# Designing a minibinder for a cyanovirin-N domain-containing protein

The target is a cyanovirin-N domain-containing protein from Teratosphaeriaceae: MHFTTPTLLLALAATLNASAIPSFTTILPPSALLAADYPNAVHCGQKNPAVNMAIDNFCNRENGHGQLANNLTIGTPWARNGVTHDGFRVSITGPNCPGNSRWVPAEYCNAQFHYLCAVRGGPMGAGEMEFGASGCQEWKIERL

The starting binder is: MSEEREEELIERLFRLAEMLFELWEIYEKVEDAYYNVEANMPKSDPKRKELLEILSEMKKELREIMNEIQAEIREVKRELREMQ

Predicted structure:
């Protein structure tokens, strides 16, 4: 007893009729952010290699099978604890986001943190920004 | 020659980024539906489990497609870095 093709199509049709994901980041459209990740990653690395390494370790974590973990889930202890490298910590908090946890594509994770580091952060790339529905996710690069 | 190749890669990166974003928009809506069913359907309703299984499978399939696009994005970024 399982889903059927008509059920899947109905669910997709309902979601396709809605407007774009209500991202409350007013800085860049998500597609432009993803496309700009290459130059932002370069700029973040020039600004502070330690932050760039922490981003890489946080967003591109392997899944225990030697594969890239594209299953970064916001709202977990792992995301809240974050990853530290050379005195800088990258983390995402947001326990009040709808649904308790959210999957984030690794490339979006990279793009948002590289943008934060390169464009919004201070001289060492530290800073924070809100993302997600209603701005409930706090994406943070902290100097410890 | 390398200028032309670089422009092609940047254009491809934009197209891939747009595809990823569009799929992620759909994924977020499926995830909202999943949590709505989880919160609002009685646990005793056998259709609750069926719907959650269907929505979970949709999320898995969308993630698999998005992972393929992300792999391609990473390849384009790698080639751009090598041209620097």

All structures and binding effects here are computed, not measured, and could be mistaken.

## Trial 1: L20G/K77R

Binder Leu20 grazes target Leu34 and Glu107, while binder Lys77 forms salt bridges with target Asp37 and Glu107. With L20G/K77R, predicted affinity falls. Arg77 keeps both bridges, but the binder shifts and its Leu13 leaves target Ala35. Glycine removes a hydrophobic side chain and may destabilize the first helix, though either mutation could be responsible.

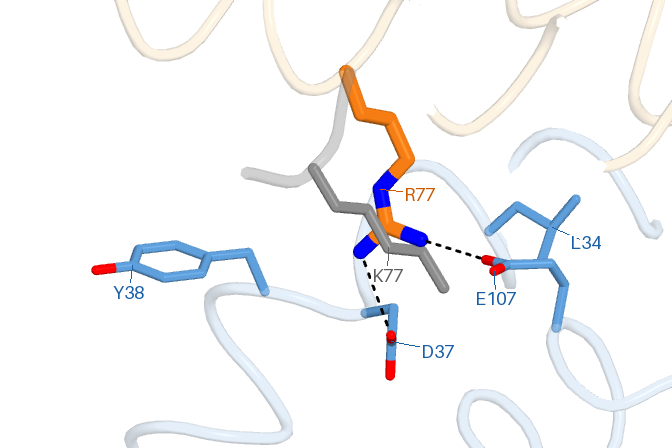
K77R near target Leu34, Asp37, Tyr38 and Glu107, with the old side chain gray, the new one orange and target residues blue. Dashes in these pictures mark polar contacts in a single prediction; the text goes by what most predictions agree on, which may be fewer bonds.

## Trial 2: M66E

Met66, in the binder's second helix, rests against target Trp103. The M66E variant is expected to bind far more loosely. No reliable complex emerges, probably because a carboxylate is a poor substitute for methionine against an aromatic ring.

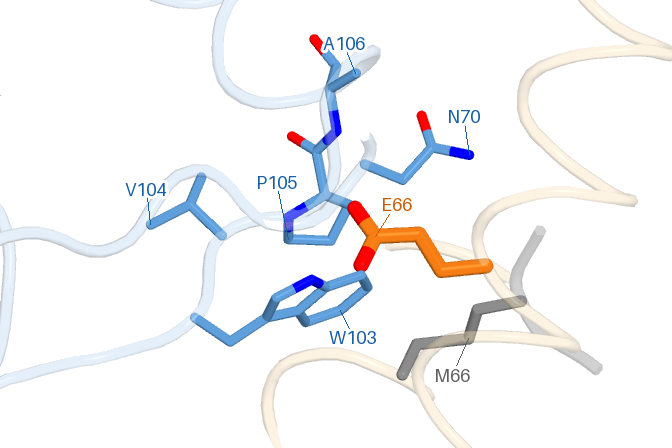
M66E near target Trp103, Val104 and Pro105.

## Trial 3: F21V

Phe21, in the binder's first helix, contacts target Pro30. For F21V, the prediction is that binding improves. Val21 touches both Pro30 and Ser31, suggesting that a smaller hydrophobic group settles better against this target helix. F21V enters the working design.

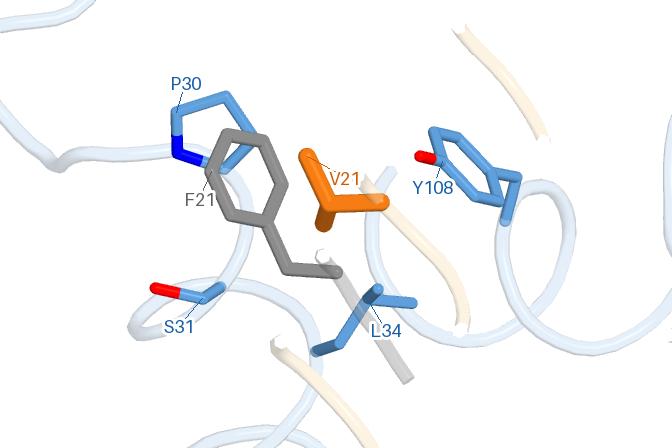
F21V near target Pro30, Ser31 and Leu34.

## Trial 4: A17Y/R63Q

Binder Ala17 sits against target Ser31 and Leu34, and binder Arg63 against target Trp103. The computed verdict on A17Y/R63Q is reduced binding. Gln63 still reaches Trp103, while Tyr17 trades Ser31 for Ala35. Binder Leu13 loses Ala35, and binder Lys77 loses its bridge to target Asp37. The bulky ring may displace the helix, but its effect is not isolated.

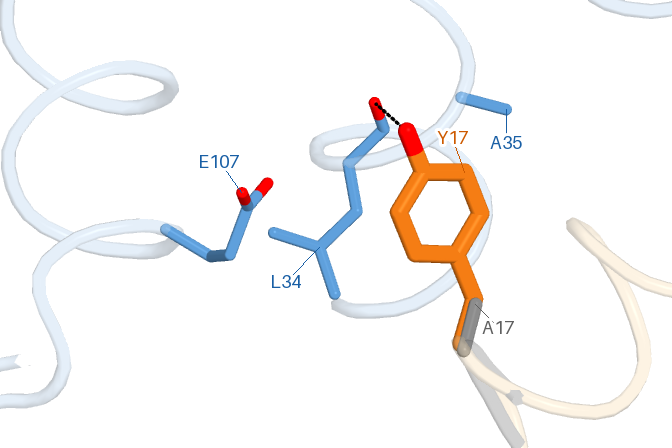
A17Y near target Leu34, Ala35 and Glu107.

## Trial 5: L20I/R63A

In the working design, Leu20 lies against target Tyr108 and Arg63 against target Trp103. The L20I/R63A variant is predicted to bind much worse, and its placement becomes uncertain. Alanine is probably too short to cover Trp103, and isoleucine's branching near the backbone may add to the cost.

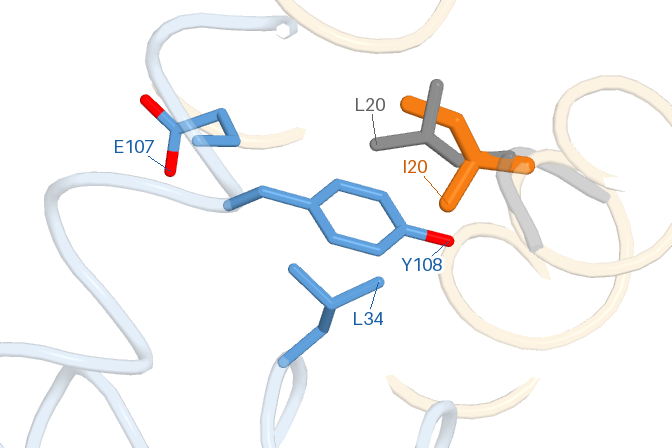
L20I near target Leu34, Glu107 and Tyr108.

## Trial 6: R74Q

Binder Arg74 hydrogen-bonds to target Asn70. With R74Q, affinity will probably decrease. Gln74 bonds to target Glu107 instead, but a neutral amide presumably complements this acidic neighborhood less well than a positive charge.

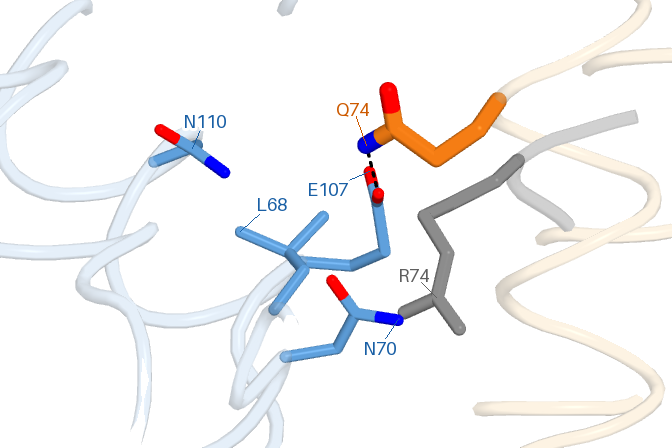
R74Q near target Asn70 and Glu107.

## Trial 7: M66E

This mutation returns, now alongside Val21, with binder Met66 still against target Trp103. The modelled binder holds the target far more loosely. Again it finds no dependable position, supporting the inference that this site needs a nonpolar side chain.

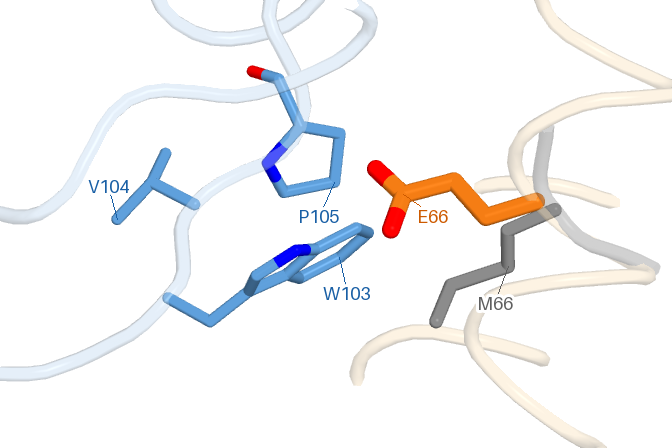
M66E beside target Trp103, Val104 and Pro105.

## Trial 8: L20I/R81Y

Binder Leu20 contacts target Tyr108, and binder Arg81 just brushes target Tyr38. The forecast for L20I/R81Y is that binding deteriorates. Ile20 reaches target Leu34 and Tyr108, and Tyr81 meets target Tyr38 and Val42, but binder Leu13 leaves target Ala35. New contacts may not repay a disturbed fit, whichever mutation causes it.

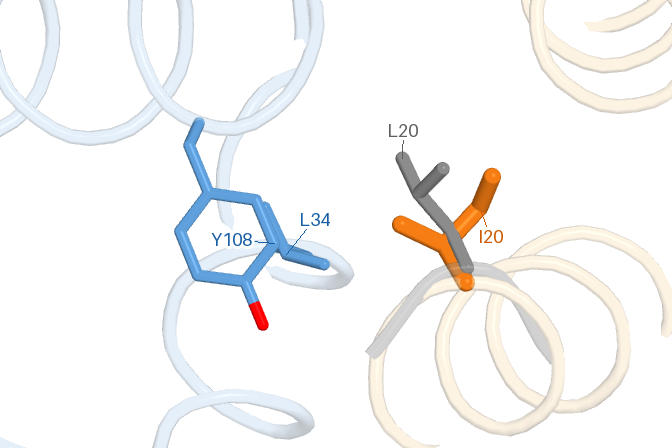
L20I near target Leu34 and Tyr108.

## Trial 9: R63T

Binder Arg63 lies against target Trp103. The predicted verdict on R63T is weaker binding. Thr63 loses the ring and only skims target Asn71. Arginine's length and positive charge both suit an aromatic face, and the glutamine, alanine and threonine variants all give up some reach as well as that charge.

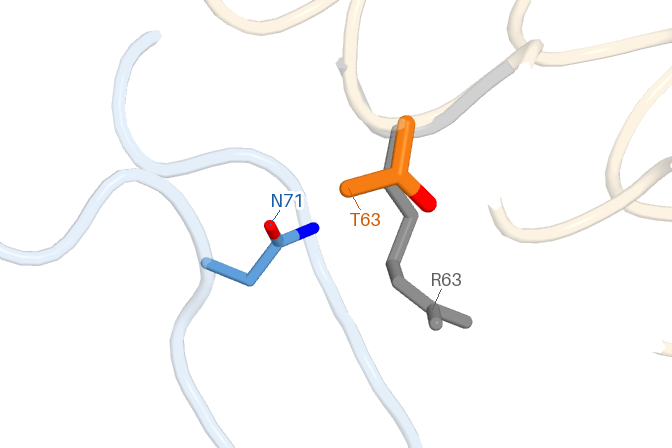
R63T near target Asn71.

## Trial 10: E68D/K77V

Binder Glu68 lightly touches target His2, while binder Lys77 bridges target Asp37 and Glu107 and contacts Tyr38. Against the working design, E68D/K77V is predicted to be far worse. No trustworthy binding arrangement results. Valine cannot form salt bridges, which is the likelier cause, although E68D may contribute.

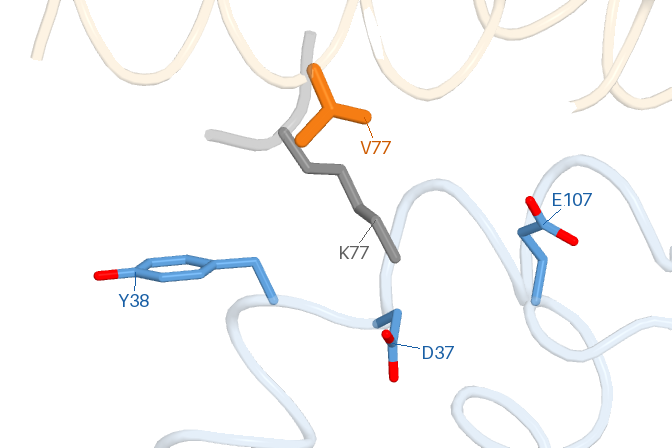
K77V near target Asp37, Tyr38 and Glu107.

## Trial 11: L20T

Binder Leu20, which rests on target Tyr108, now changes alone. With L20T, expected affinity drops sharply, and the model cannot place the binder with confidence. Threonine is smaller and more polar. Like glycine and isoleucine, it also favors helices less than leucine, so both packing and helix stability may matter.

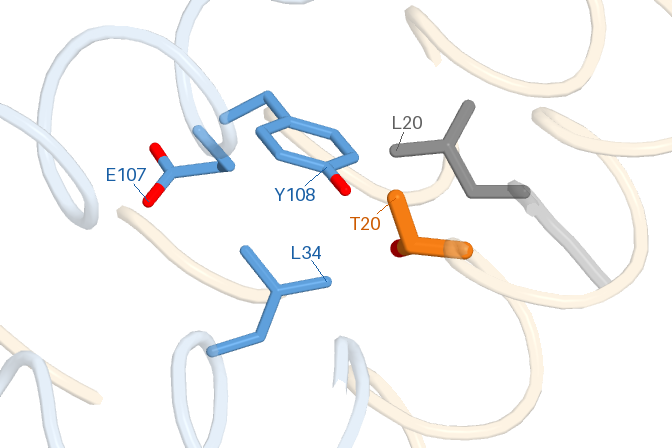
L20T near target Leu34, Glu107 and Tyr108.

## Trial 12: E31K

Binder Glu31 makes glancing contact with target Ser101 and Arg102. The E31K variant is expected to bind more loosely. Lys31 only grazes these residues and Trp103, and binder Leu20 loses target Tyr108. Repulsion between the lysine and Arg102 is a plausible explanation.

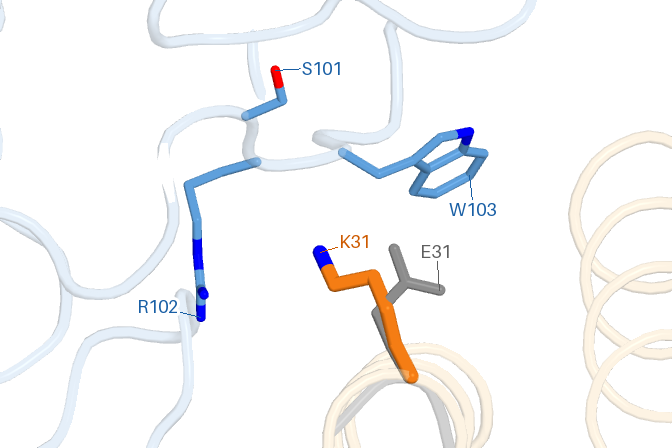
E31K near target Ser101, Arg102 and Trp103.

## Trial 13: R74H

Binder Arg74 donates a hydrogen bond to target Asn70. For R74H, the calculation indicates that binding weakens. His74 has no lasting contact with the target. Like glutamine, this shorter and mostly neutral side chain seems unable to replace arginine's reach and charge.

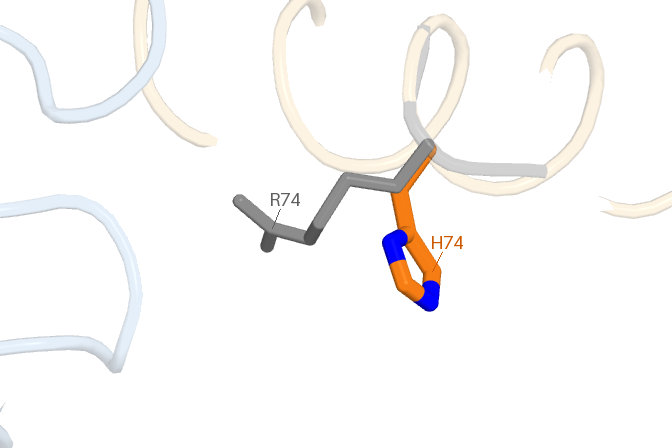
R74H, with no target residue close enough to draw.

## Trial 14: K77E

Binder Lys77 pairs with target Asp37 and Glu107 and touches Tyr38. The computed verdict on K77E is greatly reduced binding, with no convincing complex. A carboxylate between two acids probably turns attraction into repulsion. This fits the earlier variants, in which arginine retains the bridges and valine cannot make them.

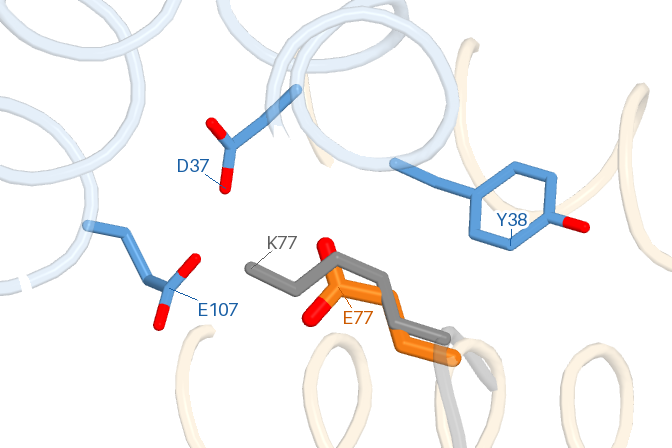
K77E near target Asp37, Tyr38 and Glu107.

## Trial 15: I54E

Ile54, in the binder's second helix, has no persistent target contact. The I54E variant is predicted to bind better than the working design. Glu54 also stays clear of the target, but the complex rearranges. Binder Glu31 forms a salt bridge with target Arg102, binder Trp24 hydrogen-bonds to the backbone of target Trp103, and binder Leu20 moves from target Tyr108 to Pro105. These changes may help, though the contacts do not reveal how Glu54 causes them. I54E is carried forward.

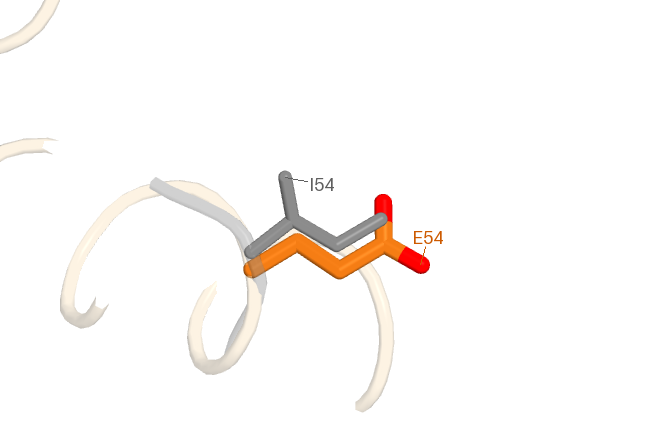
I54E, with no target residue near enough to show.

## Trial 16: M1S/K59M

Neither Met1, at the binder's tip, nor Lys59, in its second helix, touches the target consistently. With M1S/K59M, affinity is predicted to increase. The binder shifts, yet neither new residue makes a stable target contact. The gain is unexplained and cannot be assigned to one mutation. Both join the working design.

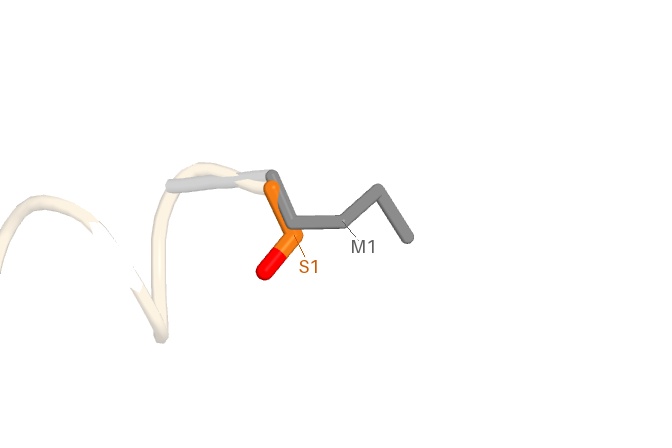
M1S, with no target residue close enough to appear.

## Trial 17: A17I/E82A

Binder Ala17 nestles against target Ser31 and Leu34, while binder Glu82 has no regular target partner. The A17I/E82A variant is expected to bind less tightly. Ala82 remains out of contact. Ile17 adds target Ala35, but binder Leu13 and Leu20 lose target Ala35 and Leu34, respectively. As with tyrosine, extra bulk at position 17 seems to displace its neighbors, although neither substitution is tested alone.

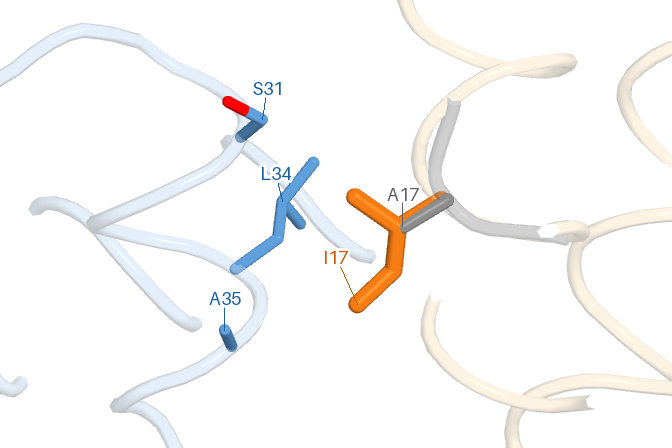
A17I near target Ser31, Leu34 and Ala35.

## The resulting design

The best design carries M1S/F21V/I54E/K59M: SSEEREEELIERLFRLAEMLVELWEIYEKVEDAYYNVEANMPKSDPKRKELLEELSEMMKELREIMNEIQAEIREVKRELREMQ

It is predicted to bind far better than the starting binder, with a confidently modelled interface. Of the mutated residues, only Val21 contacts the target steadily.

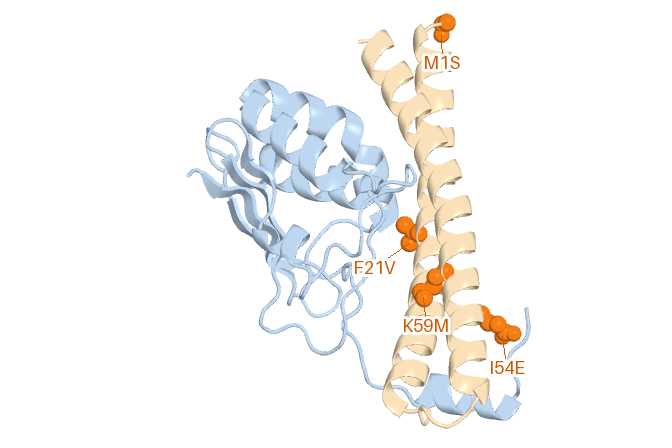
The final complex, with the target pale blue, the binder pale orange and the mutated side chains as orange spheres.

## What this target wants from a binder

Along the target's Pro30–Ala35 stretch, the predictions favor closely fitted hydrophobic residues: binder Leu13 and Phe14 against Ala35, a small alanine at 17, leucine at 20 and valine rather than phenylalanine at 21.

Around target Trp103, they favor broad or long side chains. Binder Trp24, Tyr27, Arg63 and Met66 all meet this residue, while binder Gln70 hydrogen-bonds to the nearby backbone of target Ala106 and Glu107. The roles of Trp24, Tyr27 and Gln70 are inferred from contacts alone.

They also favor complementary charges. Binder Glu28, Glu31 and Asp32 pair with target Arg102. In the final model, binder Arg74 bridges target Glu107, and binder Lys77 bridges both Asp37 and Glu107.

The models argue against charge reversal at binder positions 31 and 77, an acid at 66, shorter neutral residues at 63 and 74, replacing leucine at 20 and, more tentatively, added bulk at 17.